# Side-chain replacements in a minibinder against a LIM domain protein

The target was a LIM zinc-binding domain-containing protein from Panagrolaimus.

Target sequence: MDFSPPPRTKTCMICKKEIPLGAPTAEVQKQTAHKECFKCAICDCELLQGQCSQDIALAKSDILRAKGPLWFCRNHMMLGAGEKMELLRKKMK

Starting binder sequence: PSLLERHIERIRTAKKKSVEEYYEYFDELIDEFERRQGRPISPDEYFALNNAMMNQIDKFLDEQ

Computed backbone of the complex, before any changes:
């Protein structure tokens, strides 16, 4: 057993659970997520830095009750908030 | 310079207090751009502004 303190683990910004050391990760804007969690909120496609954006106002909406940040791919990122919300509501059903 | 170039420069000189404030400013800039152009923003225009904003947010975070 190693007698030094263990390295600090990070918390996934999407699911809010601890990320085990060595697990695949994505990092954006100084935040970390499981690579598996860092996907478009609408279509679940992989998100690439420089080809994605988040919608903070929508994530704070009382209507969606999002549990974390909402990230969108280049195909969905420029949709209006109403259209994003409608697509997310349909996906949640 | 074009309206797009002027908006990009406004992003590059922006000084906000948080990542959230940068995203709020971005939304305001998109709305203003569309008003002044009199049409919806194109994907290429949106992408250029988004890239500038993401770069500015990264700079802000590096300065913390």
């Amino acid at each position: 057993m190693d007698f030094s303190p263990p390295p600090r683990t990070k918390t996934c910004m999407i699911c809010k659970k601890e990320i085990p050391l060595g697990a695949p990760t994505a990092e954006v804007q100084k935040q970390t997520a499981h690579k598996e969690c860092f996907k478009c909120a609408i279509c679940d496609c992989e998100l690439l830095q420089g080809q994605c954006s988040q919608d903070i106002a929508l994530a704070k909406s009382d209507i969606l009750r999002a549990k974390g940040p909402l990230w969108f791919c280049r195909n969905h990122m420029m949709l209006g908030a109403g259209e994003k919300m409608e697509l997310l509501r349909k996906k949640m059903k | 310079p074009s309206l797009l170039e002027r908006h990009i420069e406004r992003i590059r000189t922006a000084k906000k207090k948080s990542v959230e404030e940068y995203y709020e400013y971005f939304d305001e800039l998109i709305d203003e751009f569309e008003r002044r152009q009199g049409r919806p923003i194109s994907p290429d225009e949106y992408f250029a502004l988004n890239n500038a904003m993401m770069n500015q947010i990264d700079k802000f975070l590096d300065e913390q």

All structures and effects described here were predicted, and none was measured.

## Variant 1: Asp62Arg

Replacing Asp62 in the binder's third helix with arginine weakened predicted binding relative to the starting design, which remained the parent sequence. Aspartate had formed a salt bridge with target Lys30, whereas the arginine variant could not be placed reliably. The charge reversal probably exchanged an attraction to the lysine for a repulsion.

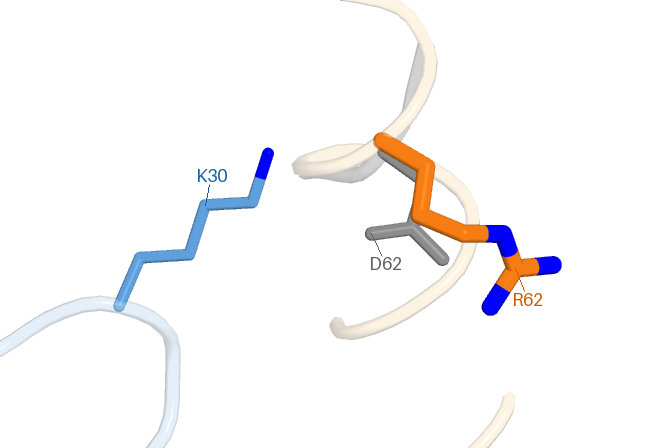
Asp62Arg beside target Lys30, with the old side chain in gray, the new one in orange and the target residue in blue. These views use one predicted model apiece and draw its polar contacts as dashes; the text counts only contacts that most of the models share.

## Variant 2: Val19Ser

Val19Ser, in the second helix, was computed to be unfavorable and was not kept. Valine had only grazed target Gln29 and Ile56, and serine made no lasting contact. Even at the rim of the interface, a nonpolar group may help shield neighboring contacts from water.

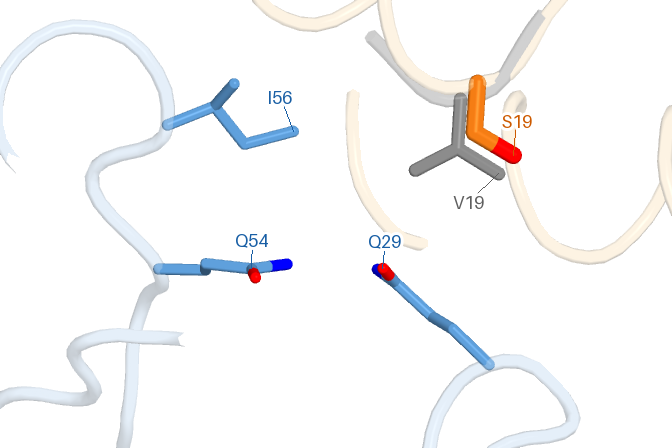
Val19Ser with target Gln29, Gln54 and Ile56.

## Variant 3: Asn50Gln

With Asn50Gln in the third helix, predicted binding was much weaker, and the parent sequence stayed. Asparagine had hydrogen-bonded to target Ser53 and the backbone of target Cys52 while resting against target Met77. The glutamine variant had no dependable binding mode. Glutamine offers the same amide on a chain longer by one methylene group, so the loss suggested that these hydrogen bonds required a precise reach.

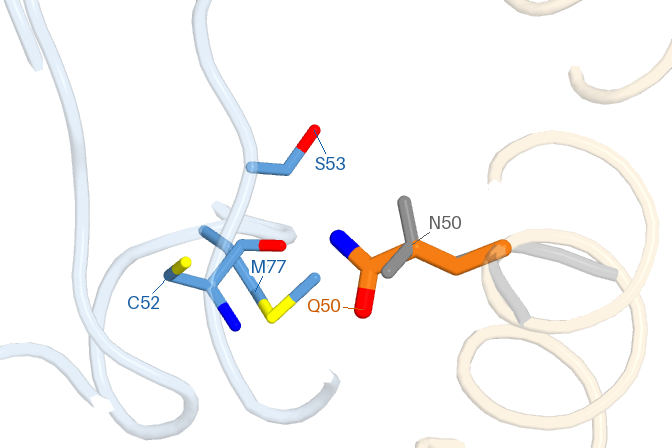
Asn50Gln, overlaid on the parent's pose, with target Cys52, Ser53 and Met77.

## Variant 4: Tyr46Ile

The third-helix replacement Tyr46Ile was predicted to destabilize the complex severely and was discarded. Tyrosine had lain against target Met77 and Met78 and hydrogen-bonded to the backbone of Met77. With isoleucine, the binder's placement became uncertain. A short, branched side chain presumably could not cover the methionines as the ring had, and it had no hydroxyl to offer.

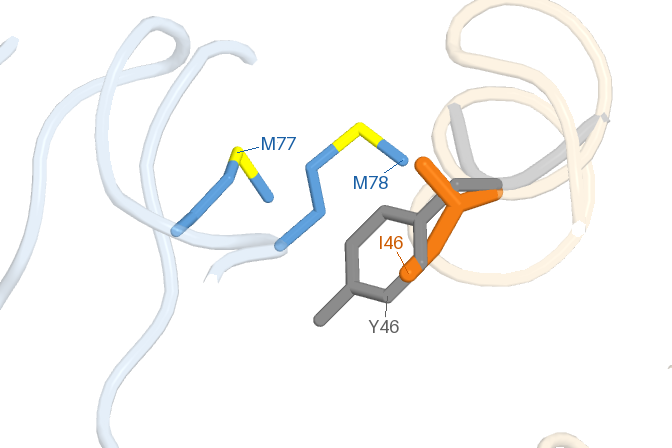
Tyr46Ile, overlaid on the parent's pose, with target Met77 and Met78.

## Variant 5: Tyr23Asn

By the model, Tyr23Asn made the design far less likely to bind, so tyrosine was retained. From the second helix, it had packed against target Gln29, Gln54 and Ile56 and formed a hydrogen bond with Gln29. No trustworthy arrangement emerged for the variant. Asparagine can also form hydrogen bonds, but it probably lacked the length and broad surface needed here.

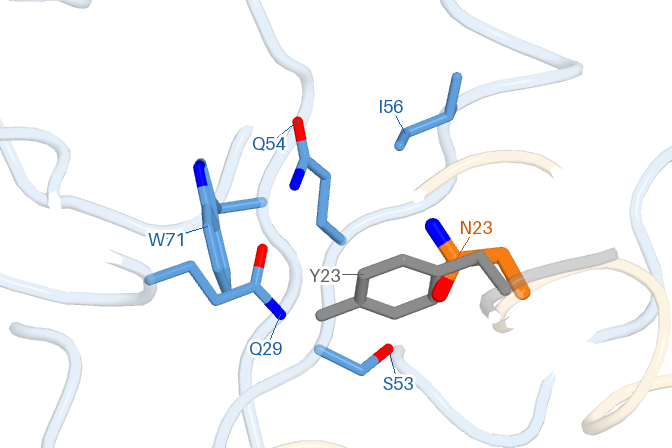
Tyr23Asn with target Gln29, Ser53, Gln54, Ile56 and Trp71.

## Variant 6: Leu61Pro

Leu61Pro, near the end of the third helix, was computed to be strongly unfavorable and was dropped. Leucine had rested on target Gln29 and Lys30, while the proline variant could not be positioned with confidence. Proline lacks a backbone amide hydrogen and tends to disrupt helices, so distortion may have compounded the loss of packing.

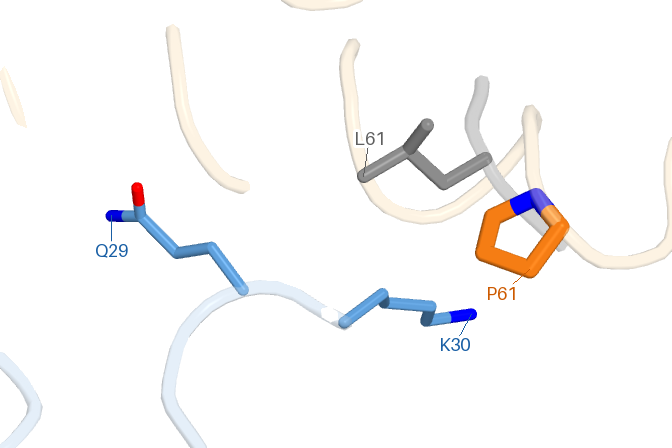
Leu61Pro with target Gln29 and Lys30.

## Variant 7: Pro43Phe

Exchanging Pro43, early in the third helix, for phenylalanine gave weaker predicted binding, and proline stayed. The new ring preserved the contact with target Met78 and also reached target Arg74. Elsewhere, binder Glu20 gained packing against target Lys60, but binder Phe47 lost its contact with Arg74. The added ring may simply have displaced a better-placed neighbor.

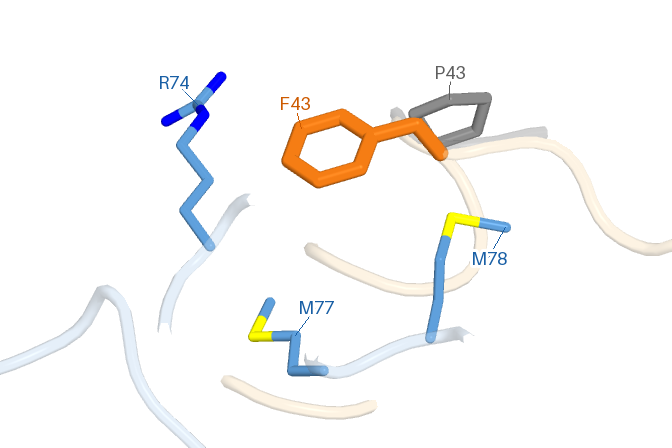
Pro43Phe with target Arg74, Met77 and Met78.

## Variant 8: Ile57Val

Ile57Val, in the third helix, was predicted to destabilize the complex and was not adopted. Both side chains packed against target Gln29, so the contacts alone did not explain the difference. Valine is smaller by one carbon and may have fitted less closely.

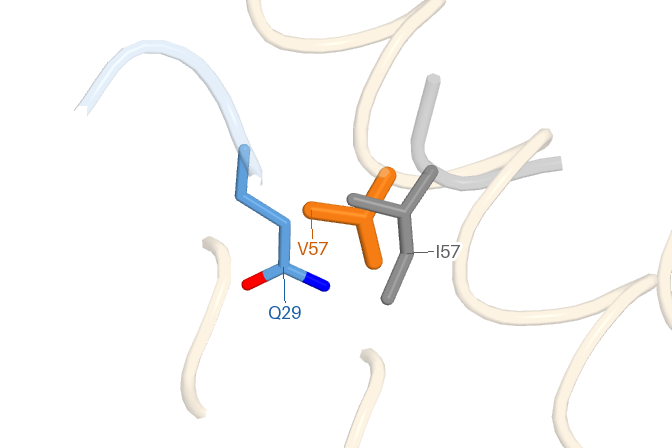
Ile57Val with target Gln29.

## Variant 9: Ile57Asn

At the same position, Ile57Asn made predicted binding far weaker and was rejected. Isoleucine's contact with target Gln29 gave way to a poorly defined complex. Although glutamine ends in a polar amide, its methylene groups offer a nonpolar surface. Together with the valine result, this suggested a need for both hydrophobic character and sufficient size.

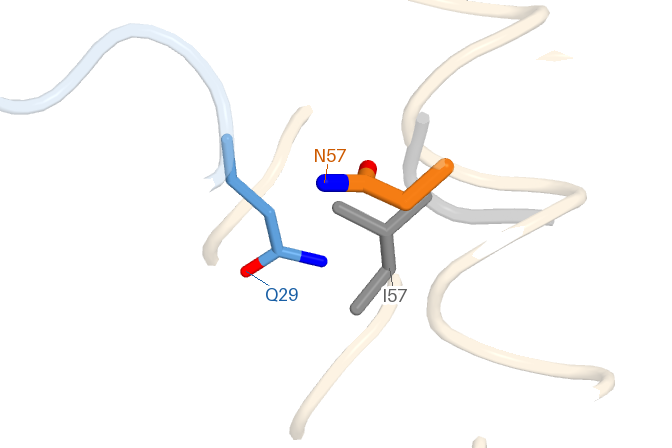
Ile57Asn with target Gln29.

## Variant 10: Met54Phe

With Met54Phe in the third helix, predicted binding was stronger, and the variant became the parent sequence. Methionine had packed against target Trp71. Phenylalanine maintained that contact and extended to target Val28, Gln29 and Cys52. Its broad, rigid ring probably filled the space beside the tryptophan better than the slender, flexible methionine.

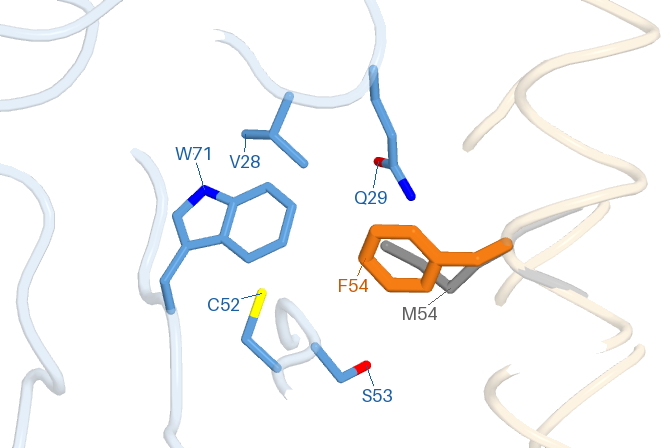
Met54Phe with target Val28, Gln29, Cys52, Ser53 and Trp71.

## Variant 11: Ile57Val

Repeated in the presence of Phe54, Ile57Val was computed to be highly unfavorable, and isoleucine again remained. Valine still touched target Gln29, but binder Tyr23 lost its packing against target Gln29 and Gln54. The penalty was larger than before, suggesting that the binder side chains around Gln29 depended on one another for their fit.

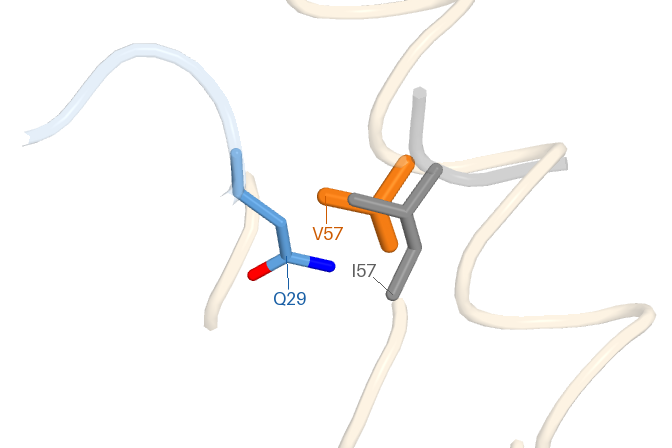
Ile57Val with target Gln29.

## Variant 12: Leu61Phe

Leu61Phe left the design much less likely to bind, by the model, and was set aside. Leucine had fitted against target Gln29 and Lys30, but no reliable complex was obtained with phenylalanine. The ring is hydrophobic and tolerated in helices, so its bulk or flat shape was the likelier difficulty.

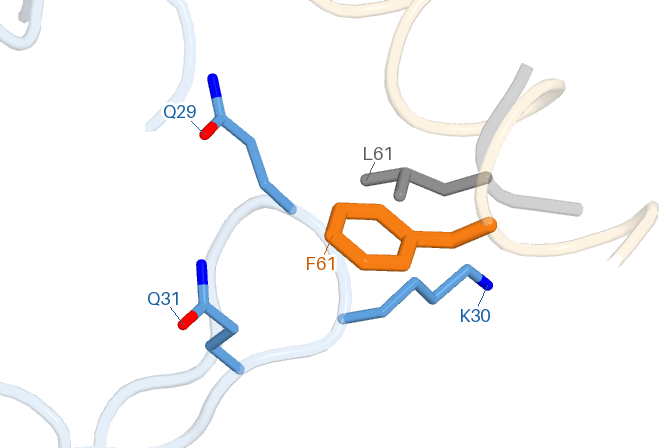
Leu61Phe with target Gln29, Lys30 and Gln31.

## Variant 13: Ile41Leu

Ile41Leu, in the loop before the third helix, left predicted binding essentially unchanged, and the parent sequence stood. Isoleucine had brushed target Met78, whereas leucine had no persistent contact. Binder Asn50 picked up a hydrogen bond to target Ser53, as seen in the starting design, without evident net benefit.

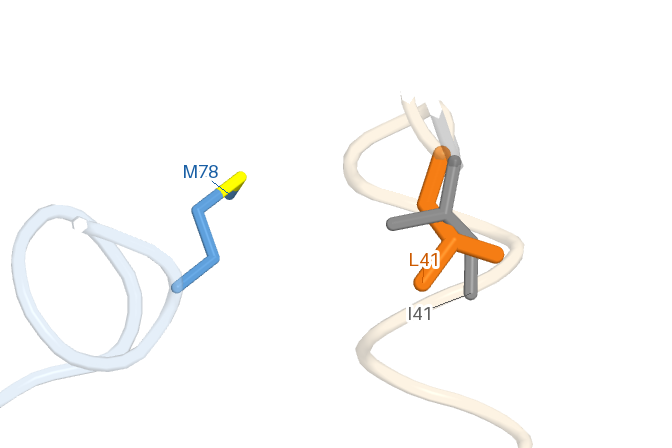
Ile41Leu with target Met78.

## Variant 14: Ile30Val/Ser42Ile

The pair Ile30Val/Ser42Ile was predicted to stabilize the complex, and both replacements joined Phe54 in the parent sequence. Position 30, in the second helix, had no stable target contact before or after, and loop position 42 only skimmed target Met78 in either form. The contacts did not explain the gain, and neither replacement could be credited alone.

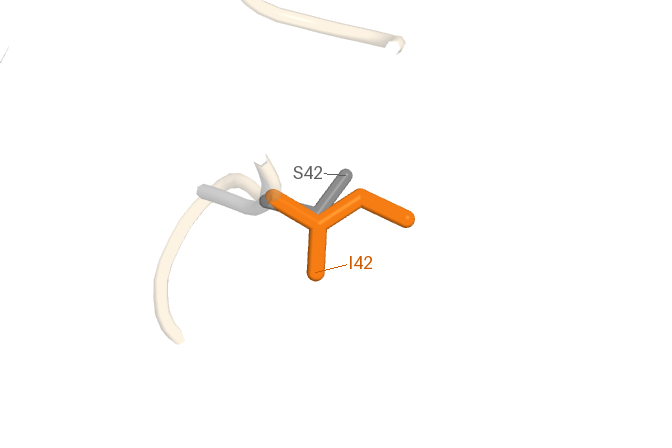
Ser42Ile, with no target residue near enough to be drawn.

## Variant 15: Lys16Pro

Lys16Pro, in the loop before the second helix, was computed to be favorable and was carried into the parent sequence. Neither residue engaged the target consistently. At the interface, binder Phe54 gained packing against target Ser53 and lost it against target Gln29 and Cys52. Proline restricts the backbone and may have steadied the loop, although the contacts did not establish a cause.

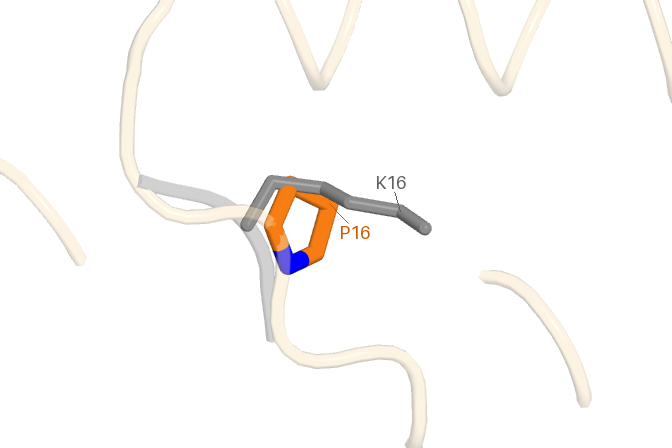
Lys16Pro, with no target residue near enough to be drawn.

## Variant 16: Tyr23Asp/Phe47Leu

Together, Tyr23Asp/Phe47Leu weakened predicted binding greatly, and neither was kept. Aspartate still touched target Ile56, but it lost tyrosine's hydrogen bond to target Gln29 and its packing against Gln29 and Gln54. It also brought a negative charge close to target Asp55.

In the third helix, Leu47 held on to target Met77 but no longer reached target Arg74. Binder Asn50 lost contact with Met77, while binder Phe54 regained target Cys52. Charge repulsion and lost aromatic surface were both plausible causes, but the two replacements' shares could not be separated.

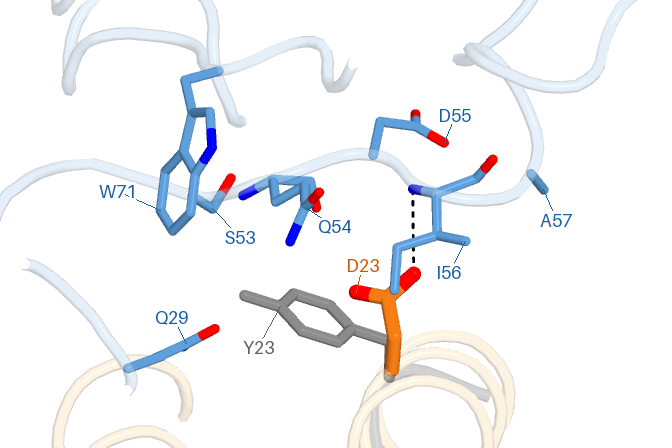
Tyr23Asp with target Gln29, Ser53, Gln54, Asp55, Ile56, Ala57 and Trp71.

## Variant 17: Phe54Leu

Phe54Leu was predicted to destabilize the complex markedly, so phenylalanine stayed. The ring had packed against target Ser53 and Trp71, whereas leucine made only glancing contact with target Gln29 and Cys52. Binder Asn50 also lost its hydrogen bond to the Cys52 backbone, and binder Asp27 came near the like-charged target Asp55. Since phenylalanine outperformed both leucine and methionine, hydrophobicity alone seemed to matter less than ring size and shape.

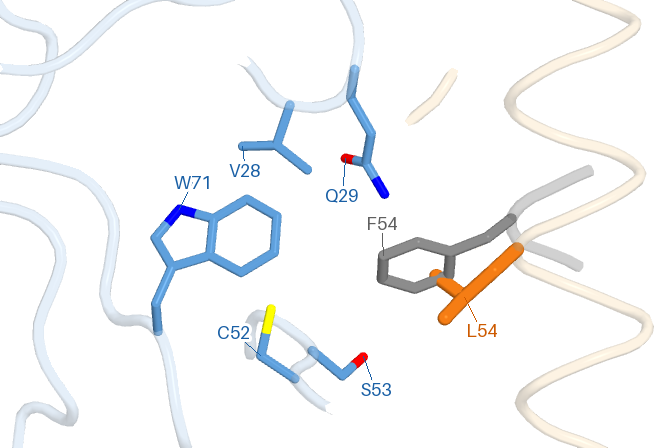
Phe54Leu with target Val28, Gln29, Cys52, Ser53 and Trp71.

## Variant 18: Lys15Arg/Lys59Glu

The combination Lys15Arg/Lys59Glu was computed to be roughly neutral and was not carried forward. Neither loop position 15 nor third-helix position 59 made sustained target contact, before or after. This probably explained why a pair that included a charge reversal was tolerated.

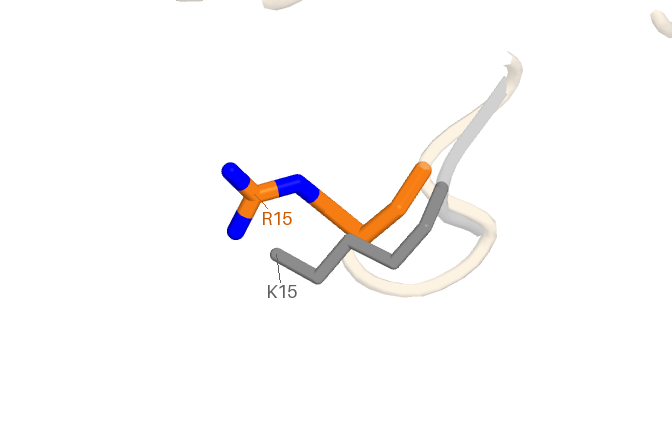
Lys15Arg, with no target residue near enough to be drawn.

## Variant 19: Glu24Asp

After Glu24Asp, the design was about as likely to bind as before, by the model, and the parent sequence was retained. This second-helix replacement shortened the side chain while preserving its charge, and neither form held a contact with the target.

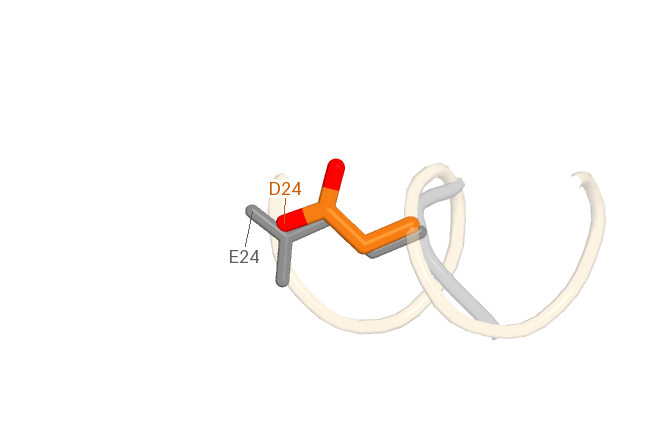
Glu24Asp, with no target residue near enough to be drawn.

## The design carrying Lys16Pro/Ile30Val/Ser42Ile/Met54Phe

The best design overall was variant 15. Its predicted binding was much stronger than that of the starting design, and its interface was modelled with confidence.

Final binder sequence: PSLLERHIERIRTAKPKSVEEYYEYFDELVDEFERRQGRPIIPDEYFALNNAMFNQIDKFLDEQ

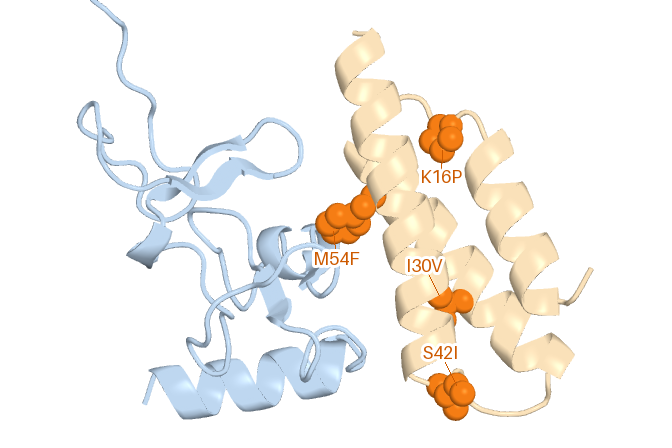
The whole final complex, with the target in pale blue, the binder in pale orange and the side chains that differ from the start as orange spheres.

## What the predictions favored for this target

The predictions favored aromatic side chains at the heart of the interface: binder Phe54 against target Ser53 and Trp71, binder Tyr46 over target Met77 and Met78, and binder Tyr23 across target Gln29, Gln54 and Ile56, with a hydrogen bond to Gln29. Binder position 50 was best served by the short amide of asparagine, bonded to the backbone of target Cys52.

Around these, the preferred design had closely fitting nonpolar residues: binder Pro43 on target Met78, Phe47 on target Arg74 and Met77, Ile57 on target Gln29, and Leu61 on target Gln29 and Lys30. Valine was preferred to serine at binder position 19. Binder Asp62 and Glu20 paired with target Lys30 and Lys60, respectively, although Glu20 was never varied. Away from the main contacts, Pro16 and the Val30/Ile42 pair were favored for reasons that remained uncertain.

The predictions argued against replacing the central rings with smaller side chains, lengthening Asn50, making Ile57 smaller or polar, and placing phenylalanine at binder position 43 or 61 or proline at 61. They also disfavored a positive charge facing target Lys30 and, less conclusively, a negative one near target Asp55.